# Changing a minibinder against a Rubrobacter nucleotidyltransferase domain protein

The target is a nucleotidyltransferase domain-containing protein from Rubrobacter taiwanensis.

Target sequence: MGLGDDLIAVVLFGSRARGEAWEGSDWDLLVVARNLPERTLQRIVLLKKMLPSAWRGEVSLLAKTPEEFTAGLPELYLDIAVDGVILYDTGEYMARRLQALRDLIRRKGLRREREGQDLIWHWQEPPGTEWSLEWEEGS

Starting binder: KYTVKVKPIKLPDGSIQYEIIVDKDGKISTETITLEKGKKKFIKVGSLDVEAALYPEPGNWVQINVAIYDPKKDQSDFKIFSVKNN

Co-folded model of the target and the binder:
């Protein structure tokens, strides 16, 4: 299966997207596409066969269908919204979603700070009892 | 769909543990853990994989960042709690 029209977006994230990479760092890619195999290992095998062979050992893939991409909102997506570099985007699918996340970050008063080797999300609003990330409707 | 709550438990020796409570489709699962500043703790609460980390805040508050993974759905979520340790 070639991805063709099934490929929706590709985003570089991680240390290379932040300009913090060293020579041995992986290229972390988020791929959003339709009609991916159900099992994760099958997705990785499929997508790596589509990469130039020189890249296959240096790329770390996170592959999601559109439904899966918006089903949850892990901390990683906040990082991608701030640091991510869109490499491919159908109809601004990813640009709109990453902008929505940046807007959410601002509205909720979230800030990311480096603590040792980690980047940590903190909220800066007065203390509440609970906060959770949710995609806004229409995303 | 599920909900997650975090509650402090003060032990007799003055140390504090945290109760992580998951309600998934009406089934409640609970685990109690000790968290150290900046160190991630990995546990399973019911059917969910949970990673928690604690960051101190002013006024006897702590921020607890919780990453949640449902392996059945391959779905990840993130929650931040503010907990007062009084």

Every structure and binding effect described here is a computed prediction, not a measurement.

## Strand 7 and its neighbors

Q: What do Q63H and F78M do to the starting binder?

A: They are expected to hurt badly. No reliable complex emerges. Binder Q63 normally hydrogen-bonds to the backbone of target W121 and W123, while binder F78 nestles among target P74, E75, L78, W121 and L133. Losing either could be responsible.

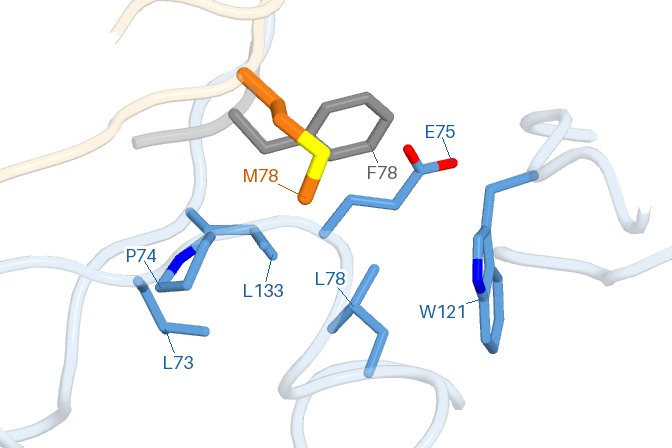
F78M overlaid on the earlier pose near target P74, L78 and W121, with the old side chain gray, the new orange and target residues blue. Only one of the repeated predictions is pictured each time, with dashes for its possible hydrogen bonds; a bond that most other predictions lack is treated as absent in the text.

Q: How does a mutant with I80L and S82A fare?

A: It is predicted to bind more tightly and becomes the parent sequence. L80 retains contact with target W123 and W131 and adds H122. A82 trades a hydrogen bond to target W123 for packing against W123 and P126. Nonpolar groups seem to suit these rings.

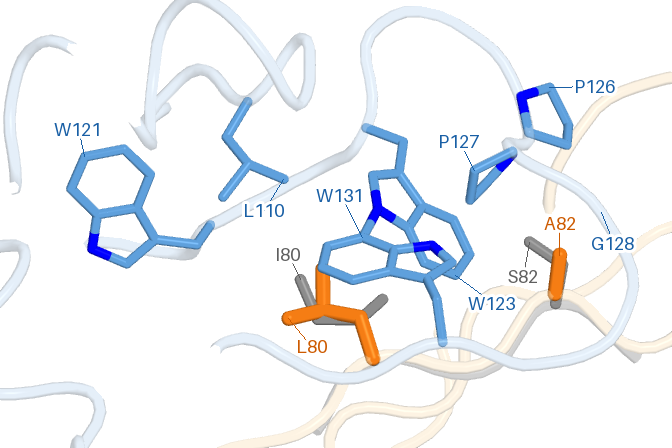
I80L and S82A near target W123, P126 and W131.

Q: What happens with D77S and F78M?

A: The mutant is far inferior by the score. It has no dependable pose. Binder D77 ordinarily hydrogen-bonds to target L73's backbone, but the recurrence of F78M suggests that methionine replaces the flat ring poorly.

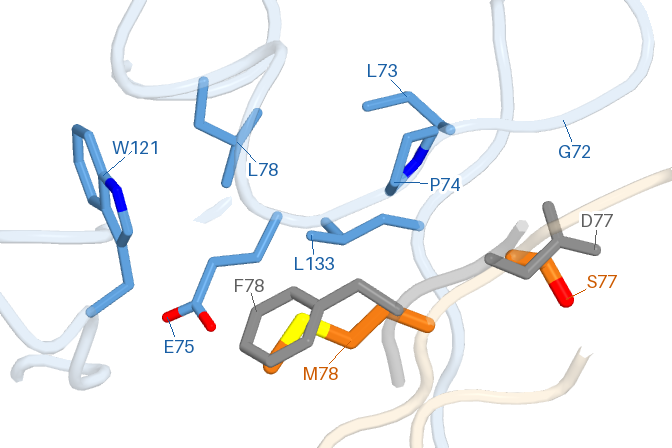
F78M and D77S near target L73, P74 and W121.

Q: What about E51L, Q75N and L80I?

A: Together they are expected to hurt. Binder position 51 has no stable contact either way. N75 hydrogen-bonds to the backbone of target G72 instead of A71, and I80 loses target H122, perhaps because isoleucine branches closer to its backbone.

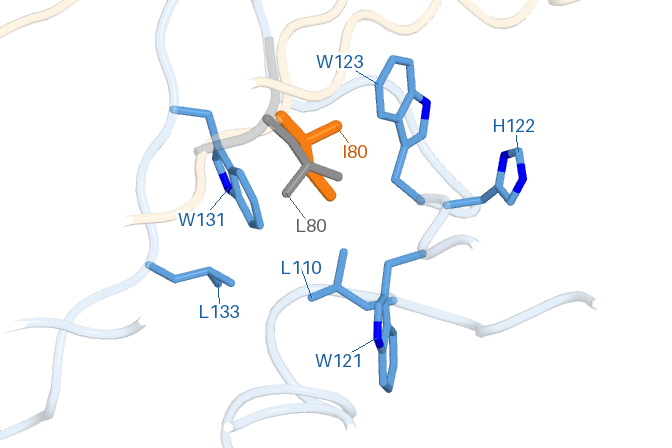
L80I near target H122, W123 and W131.

## Strands 5 to 7 and the target around H122

Q: How do Y55F, E57K and Q75I affect the parent sequence?

A: Much tighter binding is predicted, and all three are carried forward. F55 covers target I120 and H122 as tyrosine did, and I75 touches target A71 without glutamine's hydrogen bond. Whereas E57 only grazed target H122, the longer K57 hydrogen-bonds to it and to W123's backbone. Binder W61 now meets target W123 and P126, and binder F81 gains a backbone bond to W123. Lysine plausibly contributes, though it is not tested alone.

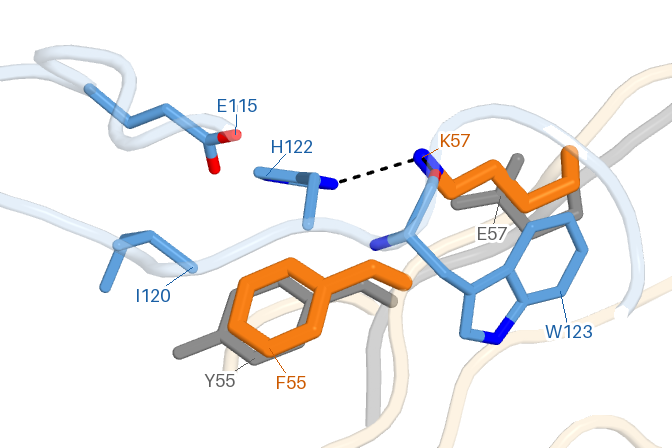
Y55F and E57K near target I120, H122 and W123.

Q: What follows from I75L, L80I and A82Q?

A: The mutant is predicted to bind far more weakly. L75 still touches target A71, but I80 loses target H122 and L133, and Q82 loses target P126 and P127. Binder K57 and W61 also let go of target W123. Glutamine may be too bulky beside the prolines.

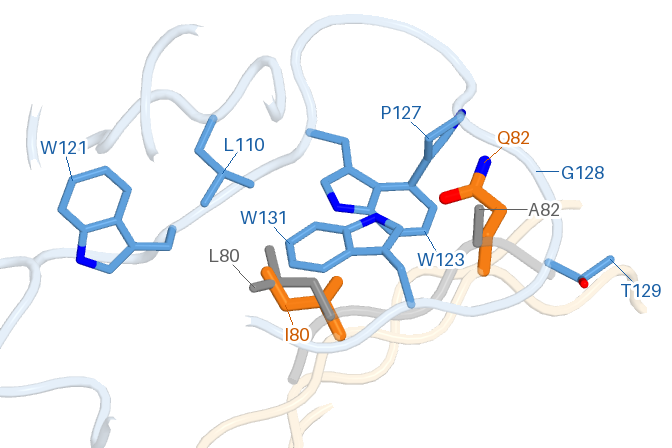
L80I and A82Q near target W123, P127 and W131.

Q: Where do Q63S, N65E and F78W lead?

A: They are expected to hurt greatly. W78 keeps phenylalanine's partners, but the short S63 no longer reaches target W121 or H122. E65 gives up asparagine's bond to target W121's backbone and sits near target E75, where like charges probably repel.

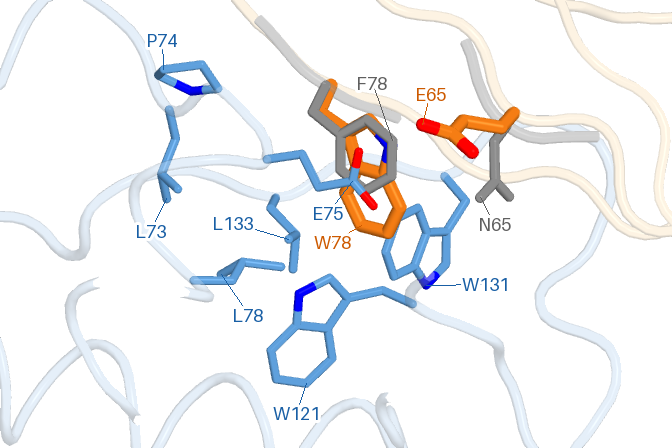
F78W and N65E near target E75, L78 and W121.

Q: How do Q63N and S76G compare with the parent sequence?

A: By the score, this mutant is far inferior. N63, a carbon shorter, retains its bond to target W123's backbone but not W121's. G76 keeps its backbone bond with target L73 but has no side chain to rest on P74. The binder shifts, and its K57 loses its hydrogen bonds, which a new salt bridge from binder K40 to target E75 evidently does not offset.

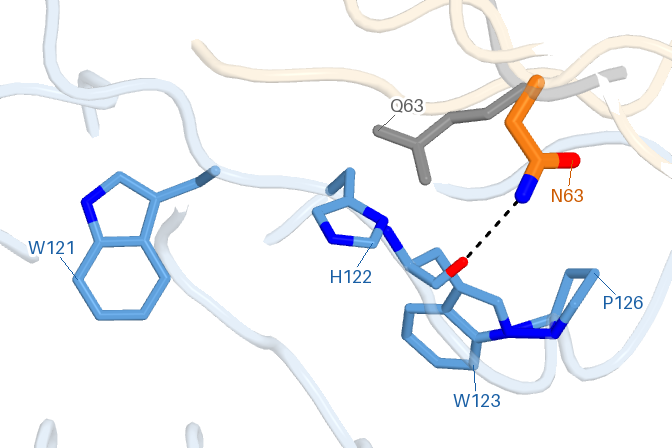
Q63N near target W121, H122 and W123.

Q: What is the effect of Q63E, K79W and F81M?

A: Much weaker binding is predicted. W79 settles against target S132, and M81 preserves the backbone bond to target W123. E63 bonds to target H122 but not W121's backbone, perhaps because it lacks glutamine's amide donor. Binder K57 loses its bond to target H122, and binder N65 its bond to W121.

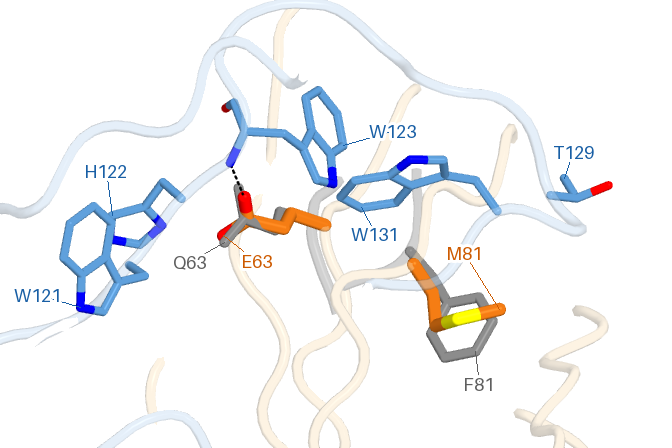
Q63E and F81M near target W121, H122 and W123.

## Position 55 and target I120

Q: What do F55M and F81L do?

A: Predicted binding is about the same, and the parent sequence stays. M55 still covers target I120 and H122, so a ring seems optional there. L81 keeps the bond to target W123, which needs only its backbone.

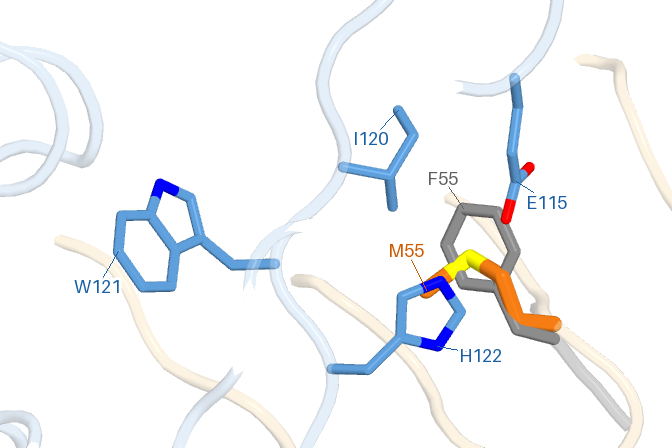
F55M near target I120 and H122.

Q: And K5H with F55L?

A: This pair is expected to hurt. H5, on strand 1, loses lysine's salt bridge to target E130. L55 keeps target I120 and H122, although binder L80 slips off H122. Either change may contribute.

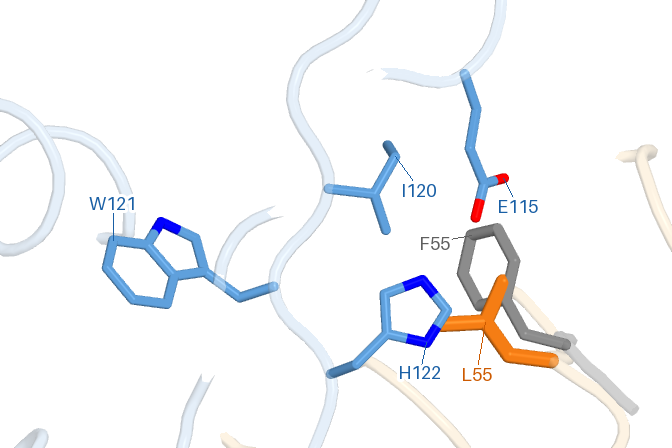
F55L near target I120 and H122.

Q: How does the binder respond to F55N and K79F?

A: It is predicted to bind far more weakly. F79 gains contact with target S132, but N55 loses target I120, and binder L80 loses H122. A small polar amide is probably a poor partner for the target's isoleucine.

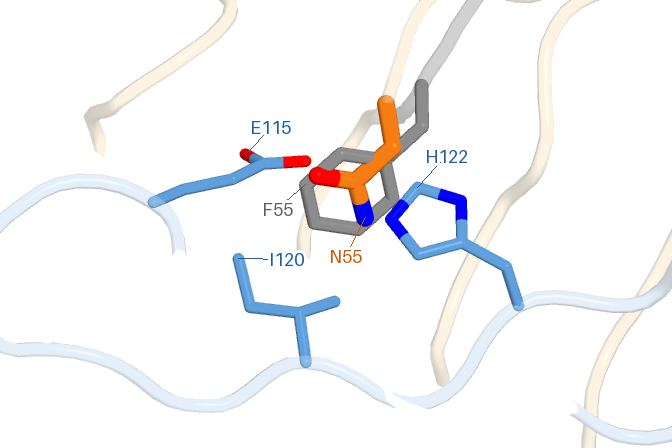
F55N near target E115, I120 and H122.

## The target's L73 loop and W121–W123 strand

Q: What comes of Q63S, D77V and F78R?

A: The result is far inferior by the score. No trustworthy pose is found. Serine shortens a hydrogen-bonding side chain, valine cannot supply aspartate's bond to target L73, and arginine would bring charge into a largely nonpolar pocket. Their effects cannot be separated.

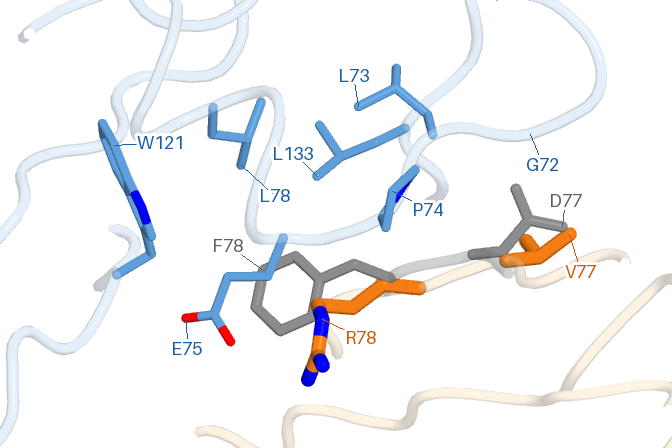
F78R and D77V overlaid on the earlier pose near target L73, L78 and W121.

Q: What if Q63E is paired with L80I?

A: Weaker binding is predicted. E63 again bonds to target H122 instead of W121's backbone, while binder K57 loses its H122 bond, suggesting competition. I80 gains target L110 but loses H122 and L133.

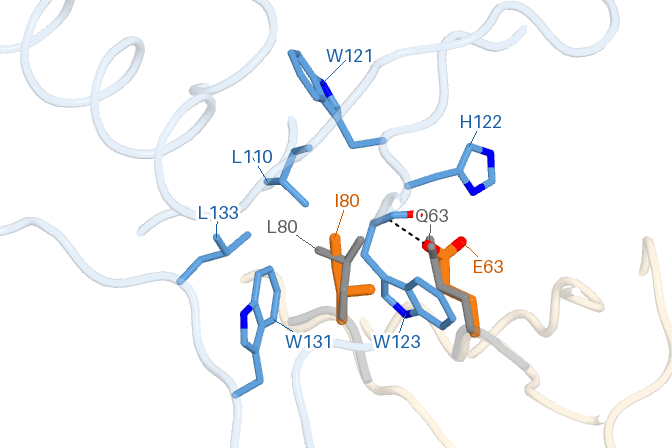
L80I and Q63E near target L110, H122 and L133.

Q: How do F55L and S76T perform?

A: The mutant is inferior by the score. L55 keeps target I120 and H122, and T76 keeps target L73 and P74, so the contacts offer no explanation. Both F55L mutants fall behind, hinting that leucine fits less well than phenylalanine or methionine.

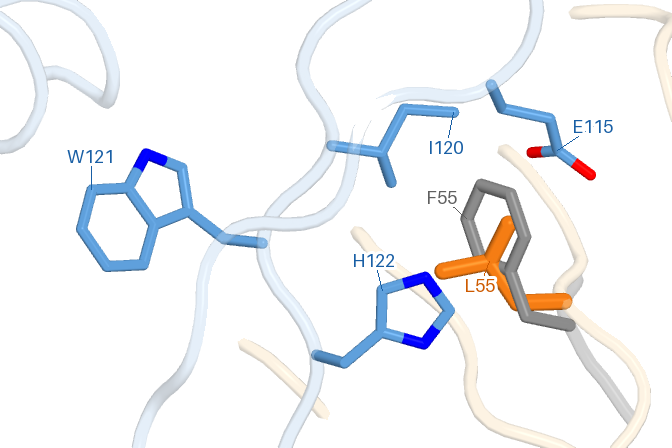
F55L beside target E115, I120 and H122.

Q: What do K57E and D77S bring?

A: They are expected to hurt severely. E57 only brushes target H122 and W123, and S77 loses the bond to target L73. Binder W61 and F81 lose the contacts that arrived alongside K57, suggesting that lysine helps seat this whole region.

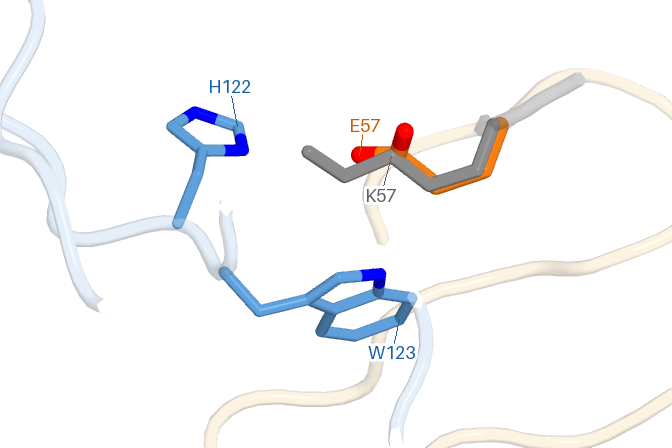
K57E near target H122 and W123.

Q: How about W61L and A82L?

A: The mutant is predicted to bind more weakly. L61 reaches neither target W123 nor P126, both covered by the broad tryptophan. L82 loses target P127, and binder F81's backbone bond to target W123 disappears. The rings here may need a large partner at 61 and a small one at 82.

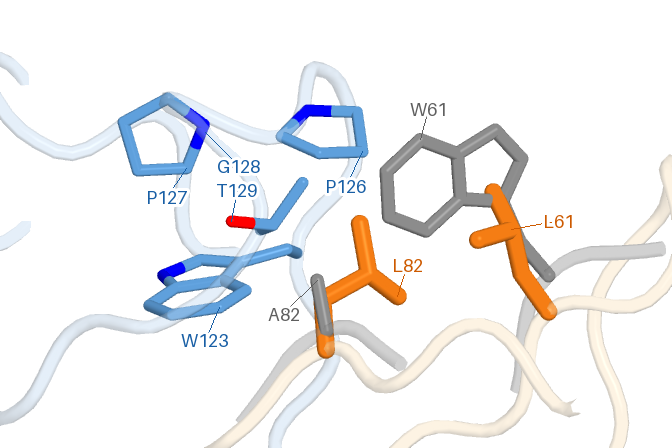
A82L and W61L near target W123, P126 and P127.

Q: What results from D77N and F81M?

A: They are expected to help, and both enter the parent sequence. N77 still bonds to target L73's backbone, and M81 to target W123, so the contacts do not explain the gain. Removing a negative charge near target E75 is one possibility.

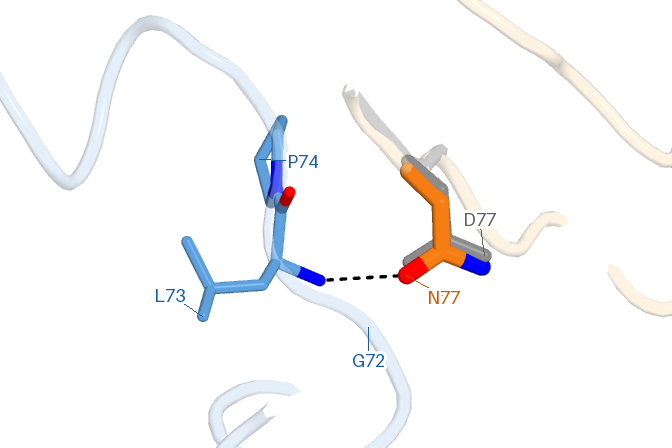
D77N near target G72, L73 and P74.

Q: What do S76R and K79F do?

A: Predicted binding hardly changes, and neither is kept. R76 retains serine's contacts with target L73 and P74. F79 gains target S132 and binder A82 gains P126, while binder N77 loses its L73 bond and binder F78 loses target W121. These may cancel out.

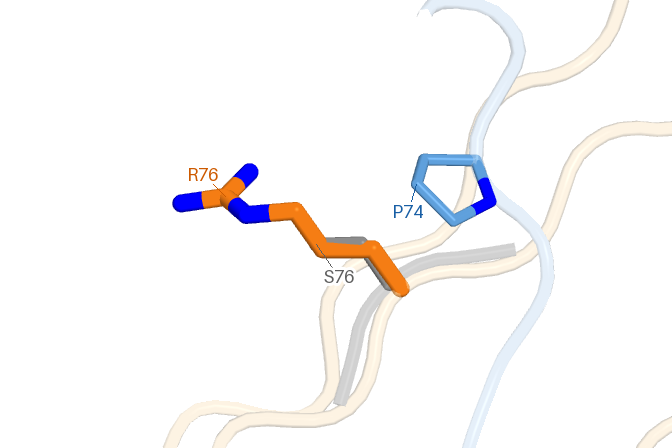
S76R beside target P74.

## The interface as a whole

The best design carries Y55F, E57K, Q75I, D77N, I80L, F81M and S82A, and is predicted to bind much more tightly than the starting binder.

Final sequence: KYTVKVKPIKLPDGSIQYEIIVDKDGKISTETITLEKGKKKFIKVGSLDVEAALFPKPGNWVQINVAIYDPKKDISNFKLMAVKNN

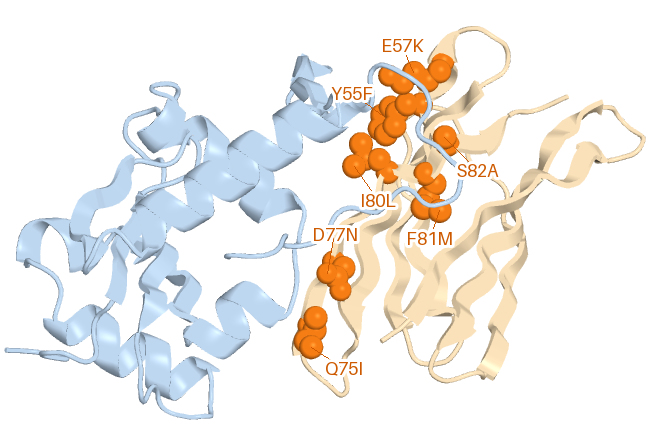
The final complex, with the target pale blue, the binder pale orange and side chains that differ from the start as orange spheres.

Although changes always come in groups, the predictions favor a consistent pattern. Binder strand 7 lies along the target, with backbone bonds from positions 76 and 78 to target L73 and from 81 to target W123. Its side chains do best as phenylalanine at 78, beside target P74, L78 and W121; leucine at 80, between target H122, W131 and L133; and alanine at 82, by target P127. Isoleucine at 75, asparagine at 77 and methionine at 81 accompany predicted gains.

Along target I120 to P126, the predictions favor phenylalanine or methionine at binder position 55, a broad tryptophan at 61, and hydrogen-bonding side chains of the right reach: K57, Q63 and N65. They argue against replacing binder F78 or Q63, and against a small polar residue at 55, glutamate at 57 or 65, serine at 77, isoleucine at 80 and bulk at 82.